Mutating a nanobody against PyrR

The nanobody covers a patch of loops, strands and a little helix on the bifunctional protein PyrR from Lentisphaerota, a surface that mixes acidic, basic and nonpolar side chains. Every structure and effect described here is computed, and none is measured.

Target, possibly a single domain: MQQHDRKLLFDEKKIAGDIEKVAKAICSDFSKDDLAEIAFLGIQLKGLPFARRIVESIKKSSNLEIPLGKLDISMYRDDIGMRKTLPQIHETDIPFDINNRTIILVDDVLHTGRTIRAALDAMSDYGRPAMIKLAVLVDRGMREFPIQADYVGEKHKVSGTEHISVSWKELEGIDAVYLSQKKTGV

Starting nanobody: QVQLVESGGGSVQAGGSLRLSCAASGVTDNIVLMGWFRQAPGKQREFVAAIDVGSGSTYYADSVKGRFTITRDNAKNTMYLQMDSLKPEDTAVYYCNAKEIDDGFGEYRYWGQGTQVTVSS

Computed backbone of the complex, before any changes:
């Protein structure tokens, strides 16, 4: 067995600690009354499990039921006409009014910022939030857009030939963050 | 491009066994995980099992641990799901899945067309 080089970077325990850290940071930014007016939006697919776990952590610590929606960004990507493969479309479901609310937008990895730009564009079809804050599990650097996260699990800068990926039990059967390398000859 | 074709589905009585196959073509070094999902009528698609292409590590949903075994034949680019001790709640369309490294907008996934598994009591 060889290689394609997926190294385990963070295990289930580390990820759980990072989720708690992010949840606590969000709670520290808002009074309990303000926290009751927040809603979460998970970017499909990988942002949604992270968002659910943050909301569950806040519920455990504050006894607040915070609304959670899911957002597909596939039709807002800036490379649709340049790709040979059509994007996979997922469900958008926002069971709350986003107008004049603070929205916590959640994704697994912050890389170029292009996914977040697409998410902001997609959100504009649903209303005008008072504020949008961004939470990510991993900030890997290598930005191409002027975008930063307000809440970060781990900063782990990697090169342009390296990839950070997040696995969730709901999708891959394990909670893990992996580092991998591209192979030449692809 | 990656293409996945499932086979081996069918009908079986509770307690029986089936082996699903997933023939893969167009697989590149970018594929990091292969696995199975299933979808029962009226329910959301759910994770069943996966195998890491590089390490060979296997992962299972709790509902199938100890009953299902995922394996891969690297030489044939074929993945298998051995399903033992089948239960009526295992009835679903089973989908083969391959996941590649992030292409800038998240991880891309390839899906087969699905194969029906029906377990009667």
């Amino acid at each position: 067995m060889q290689q394609h080089d997926r190294k385990l970077l963070f295990d289930e325990k580390k990820i759980a600690g990072d989720i708690e850290k992010v949840a606590k940071a969000i709670c520290s930014d808002f009074s309990k009354d303000d926290l009751a007016e927040i809603a979460f939006l998970g970017i499909q697919l990988k942002g949604l499990p992270f968002a659910r776990r943050i909301v569950e952590s806040i519920k455990k610590s504050s006894n607040l039921e915070i609304p959670l929606g899911k957002l597909d960004i596939s039709m807002y990507r800036d490379d649709i006409g340049m790709r040979k493969t059509l994007p996979q479309i997922h469900e958008t479901d926002i069971p709350f009014d986003i107008n004049n609310r603070t929205i916590i937008l959640v994704d697994d990895v912050l890389h170029t910022g292009r996914t977040i730009r697409a998410a902001l564009d997609a959100m504009s079809d649903y209303g005008r939030p008072a504020m949008i804050k961004l939470a990510v599990l991993v900030d890997r650097g290598m930005r191409e857009f002027p975008i930063q996260a307000d809440y970060v699990g781990e900063k782990h800068k990697v090169s342009g030939t390296e990839h950070i990926s997040v696995s969730w039990k709901e999708l891959e059967g394990i909670d893990a963050v992996y580092l991998s390398q591209k192979k030449t000859g692809v | 491009q990656v293409q996945l074709v499932e086979s081996g589905g069918g009908s079986v009585q509770a307690g029986g066994s089936l082996r699903l196959s997933c023939a893969a073509s167009g697989v590149t070094d970018n594929i990091v995980l292969m696995g199975w999902f299933r979808q029962a009528p009226g329910k959301q698609r759910e994770f069943v099992a996966a195998i890491d292409v590089g390490s060979g590590s296997t992962y299972y949903a709790d509902s199938v641990k100890g009953r299902f075994t995922i394996t891969r034949d690297n030489a044939k680019n074929t993945m298998y799901l051995q399903m033992d001790s089948l239960k009526p709640e295992d009835t679903a369309v089973y989908y083969c899945n391959a996941k590649e490294i992030d292409d800038g907008f998240g991880e891309y996934r390839y899906w087969g067309q699905g194969t029906q598994v029906t377990v009667s009591s």

Numbering runs sequentially along each chain, without an antibody scheme. Each step tests a binder mutation against the parent, the best design so far.

Problem. Briefly: E107L in CDR3, and predicted binding?

Solution. Impairs it severely. E107 forms a salt bridge with target K46, despite lying near the acidic target E172. Leucine cannot pair with lysine, which may be why the variant finds no reliable pose.

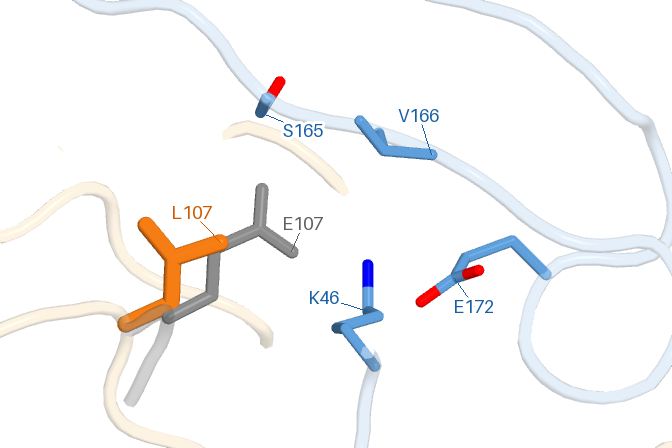
E107L overlaid on the parent's pose near target K46 and E172, with the old side chain gray, the new orange and target residues blue. The close-ups each come from a single predicted structure, whose polar contacts are dashed; the text counts only contacts that most of the models share.

Problem. Can I order F105I, in CDR3, without worrying about losing binding?

Solution. Yes, predicted binding holds steady. The ring lies against target I73, R77 and R114, whereas isoleucine meets target R83, perhaps a fair exchange. The parent stays.

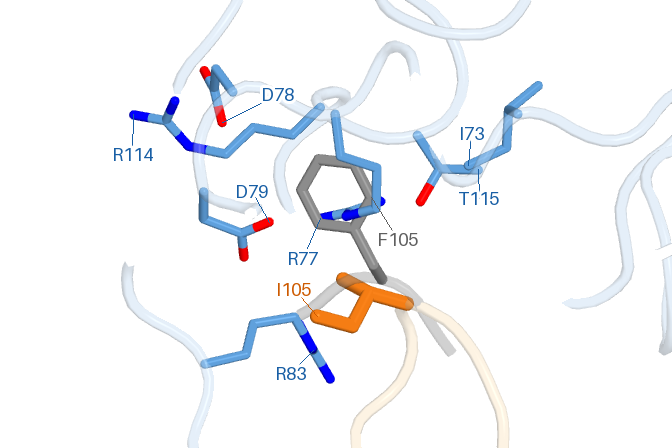
F105I with target I73, R77, R83 and R114.

Problem. Is G54W in CDR2 likely to make the binder stickier toward the target?

Solution. No, predicted binding is about unchanged. Glycine only grazes target Q2 and Q3, while tryptophan rests against target R6 and K183. The added contact brings no clear benefit, and the parent stays.

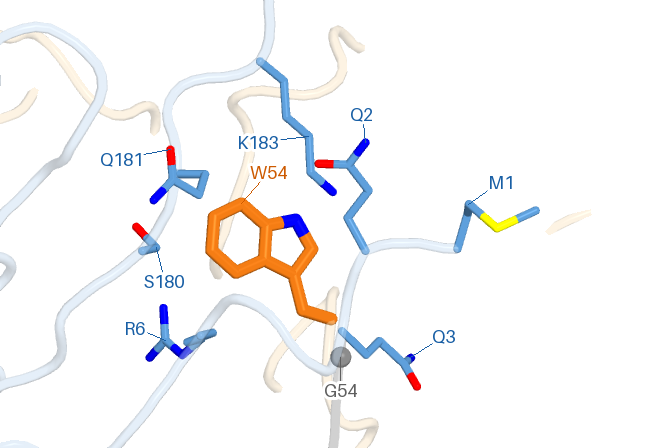
G54W with target Q2, Q3, R6 and K183.

Problem. Can you tell me, please, whether binding gets worse or better with E107I in CDR3?

Solution. Much worse, by prediction. As with leucine, the salt bridge to target K46 is impossible and no dependable pose emerges. The two results together suggest that the carboxylate matters.

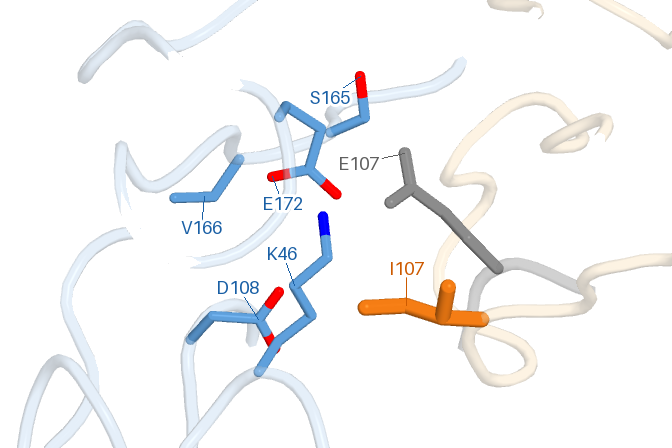
E107I overlaid on the parent's pose near target K46, D108 and E172.

Problem. Rank I31L in CDR1 against the parent: which binds more strongly?

Solution. The variant is predicted to be stronger and becomes the parent. Isoleucine has no consistent target contact and leucine merely brushes target H4, so contacts hardly explain the gain.

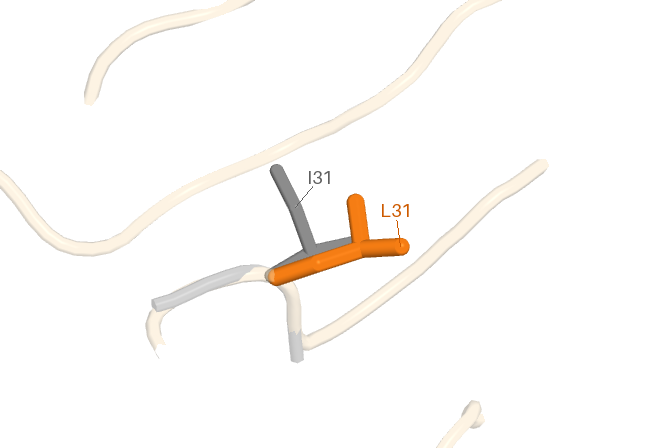
I31L, with no target residue near enough to draw.

Problem. Briefly: K99R in CDR3, and predicted binding?

Solution. Impairs it greatly, leaving no trustworthy pose. K99 pairs with target E172 but sits near the positive target R6 and K46. Arginine may aggravate that repulsion by bringing a bulkier positive group.

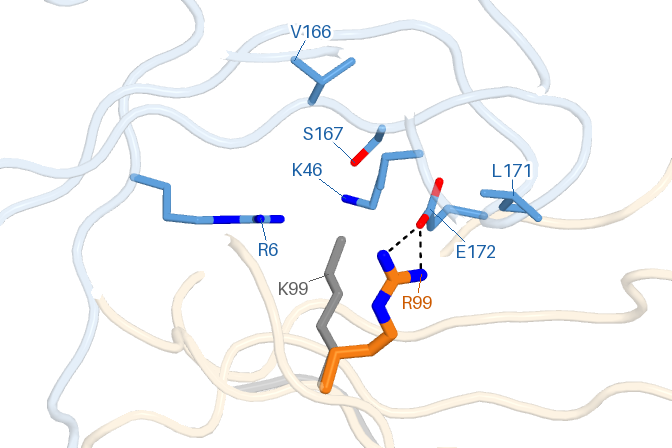
K99R with target R6, K46 and E172.

Problem. Can I order V32Y, in CDR1, without fear of losing binding?

Solution. Yes, binding is expected to hold, though the parent stays. Valine and tyrosine both lie against target H4 and R6, so either seems to supply enough nonpolar surface.

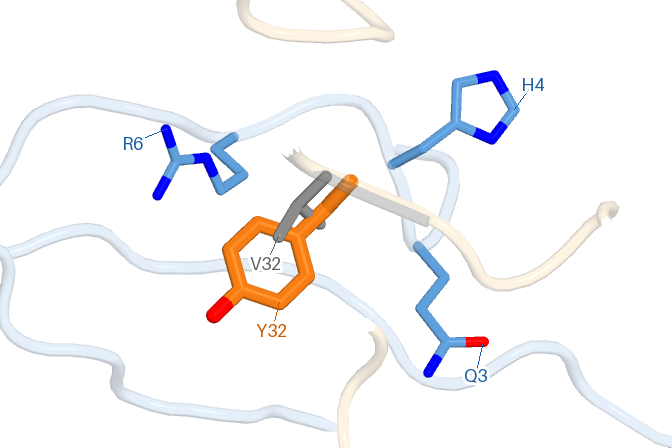
V32Y with target Q3, H4 and R6.

Problem. Is L33V in CDR1 likely to make the binder stickier?

Solution. Yes, it is predicted to be stickier and joins I31L in the parent. Both side chains touch target E172, and binder A50 now reaches it too. The shorter valine may let that glutamate settle closer.

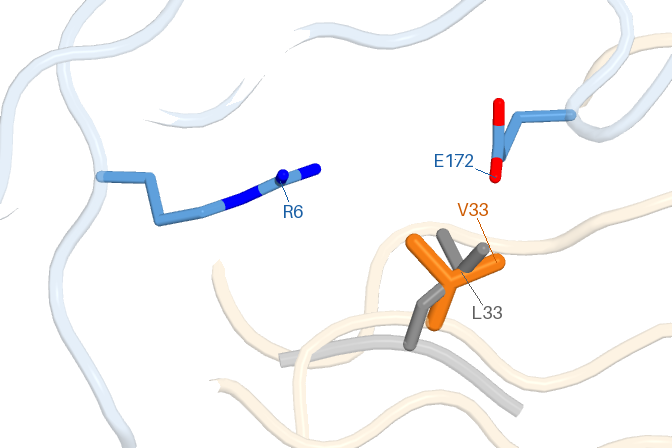
L33V with target R6 and E172.

Problem. Does binding get worse or better with D29S in CDR1?

Solution. Far worse, the prediction says. D29 makes a backbone hydrogen bond with target H4 and leans on target K183, while serine only skims the target's first residues. Binder D102 and D103 lose salt bridges to target R83 and K182, and binder A50 leaves target E172, suggesting a wider shift.

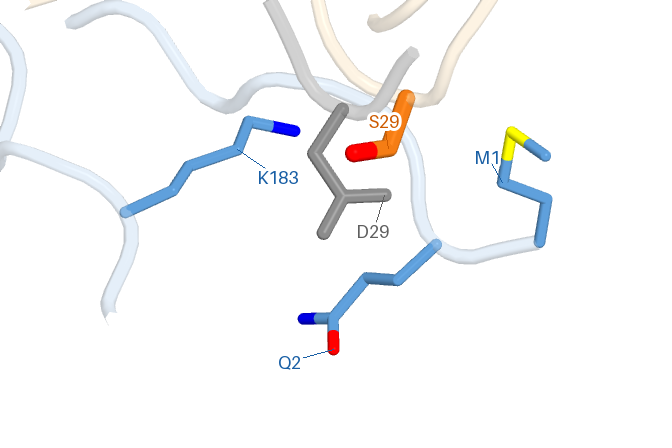
D29S with target M1, Q2 and K183.

Problem. Rank M34Q in CDR1 against the parent: which binds more strongly?

Solution. The parent, by a wide predicted margin. Neither side chain holds a target contact, yet binder A50, D102 and D103 lose the same partners as in the previous step. Position 34 usually points into a nanobody's core, where polar glutamine may unsettle the loops.

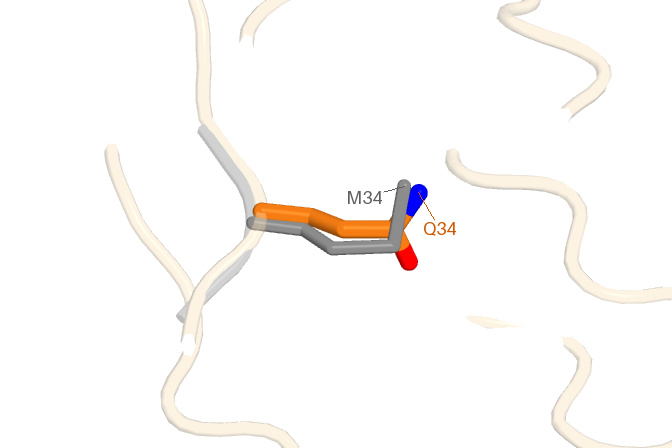
M34Q, with no target residue within drawing range.

Problem. Briefly: F105L in CDR3, and predicted binding?

Solution. Impairs it. In this parent the ring rests on target I73, R77 and T115. Leucine keeps no stable contact, and the binder's A50, D102 and D103 contacts again vanish. Unlike isoleucine in an earlier parent, it seems to find no substitute partner.

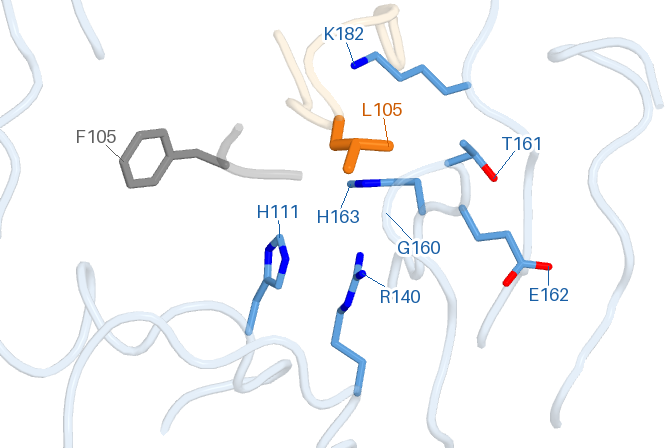
F105L near target H111, H163 and K182, with the old binder overlaid on the new pose.

Problem. Can I order V32S, in CDR1, without worrying about losing binding?

Solution. No, predicted binding drops sharply, and no credible pose remains. Small, polar serine probably lacks the surface that valine and tyrosine offer to target H4 and R6.

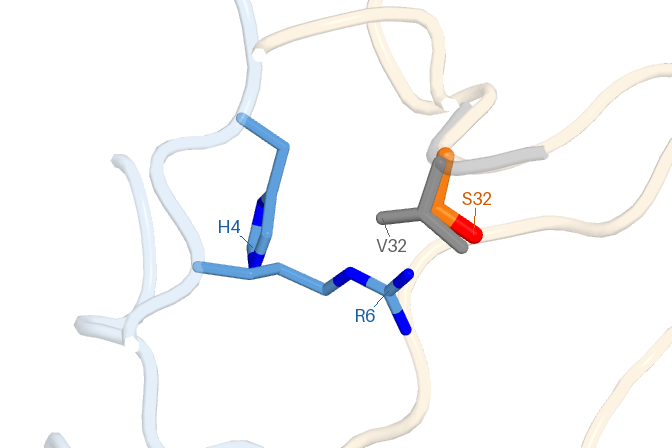
V32S overlaid on the parent's pose beside target H4 and R6.

Problem. Is K99E in CDR3 likely to make the binder stickier?

Solution. Yes, stickier by prediction, and it enters the parent. Glutamate gives up the salt bridge to target E172, now a like-charged neighbour, but pairs with target K46 and removes the repulsion from that residue and target R6. Binder D102 also gains a bridge to target R77. Taken with K99R, this suggests that the basic neighbours dominate here.

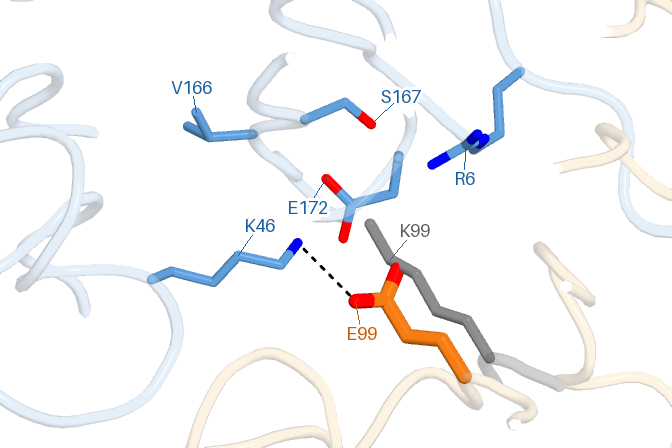
K99E with target R6, K46 and E172.

Problem. Can you tell me whether binding gets worse or better with F105H in CDR3?

Solution. Worse, as modelled. Phenylalanine now nestles among target R77, D79, R114 and T115, whereas histidine just grazes D79. Binder Y108 also loses its contact with target P87 and its hydrogen bond to target Q88. A smaller, more polar ring apparently fills this site poorly.

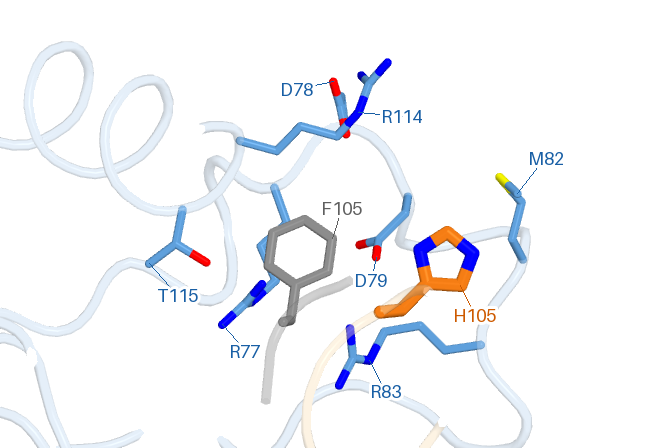
F105H with target R77, D79, R114 and T115.

Problem. Rank V33K in CDR1 against the parent: which binds more strongly?

Solution. The parent is predicted to be stronger. Lysine still touches target E172 and adds a hydrogen bond to target S167, but brings positive charge near target R6, which binder V32 no longer contacts. Its length and charge plausibly cost more than the bond returns.

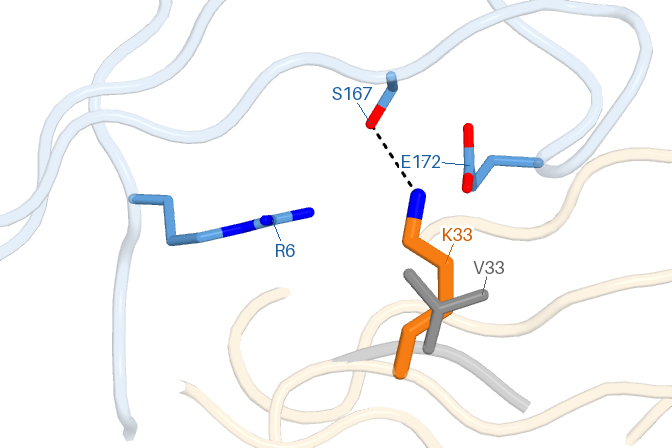
V33K with target R6, S167 and E172.

Problem. Briefly: Y108G in CDR3, and predicted binding?

Solution. No clear effect, so the parent stays. Tyrosine lies on target P87 and Q88 and hydrogen bonds to the latter's backbone, and glycine loses all this. New contacts may compensate, including binder D102 with target H163 and binder D103 with target R77.

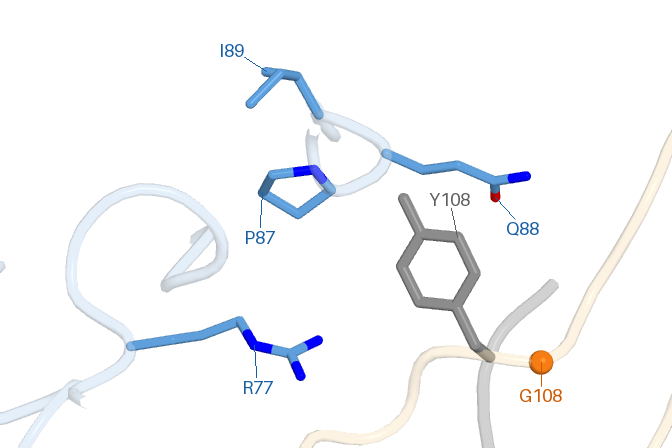
Y108G with target P87, Q88 and I89.

Problem. Can I order D52W, in CDR2, without worrying about losing binding?

Solution. No, predicted binding falls steeply, with no convincing pose. D52 forms a salt bridge with target R6. Tryptophan removes the charge and adds bulk, and either could be responsible.

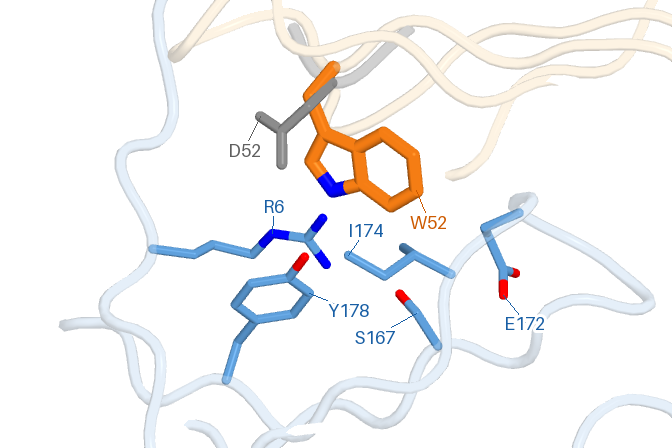
D52W overlaid on the parent's pose near target R6, I174 and Y178.

The best design carries I31L, L33V and K99E. It is predicted to bind far better than the start, with a confidently modelled interface.

Final nanobody: QVQLVESGGGSVQAGGSLRLSCAASGVTDNLVVMGWFRQAPGKQREFVAAIDVGSGSTYYADSVKGRFTITRDNAKNTMYLQMDSLKPEDTAVYYCNAEEIDDGFGEYRYWGQGTQVTVSS

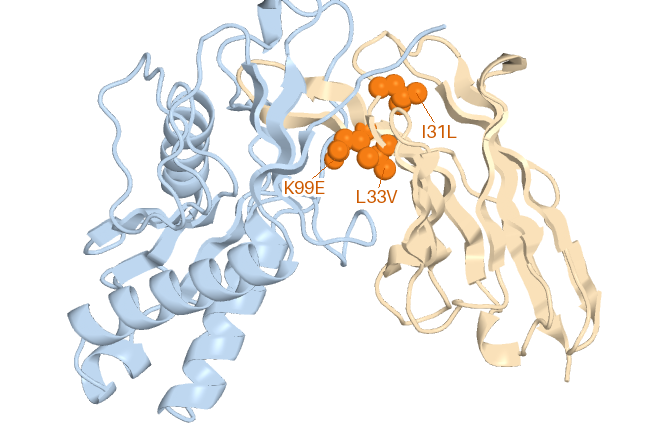
The final complex, target pale blue and binder pale orange, with the mutated side chains as orange spheres.

The predictions favor acidic binder residues facing this target's basic ones: E99 and E107 at target K46, and D52 at target R6. They also favor keeping binder D29 beside the target's N-terminus, valine or tyrosine at 32, compact valine at 33, leucine at 31 and methionine at 34. Phenylalanine suits binder position 105, where only isoleucine matches it, while the binder's Y108 side chain appears dispensable.

Binder F37, F47 and Y59 cover the target's stretch from E170 to I174, and binder D102, D103 and R109 add salt bridges, though none is tested by mutation. The predictions disfavor positive charge at binder positions 33 and 99, leucine or isoleucine at 107, leucine or histidine at 105, serine at 29 or 32, glutamine at 34 and tryptophan at 52.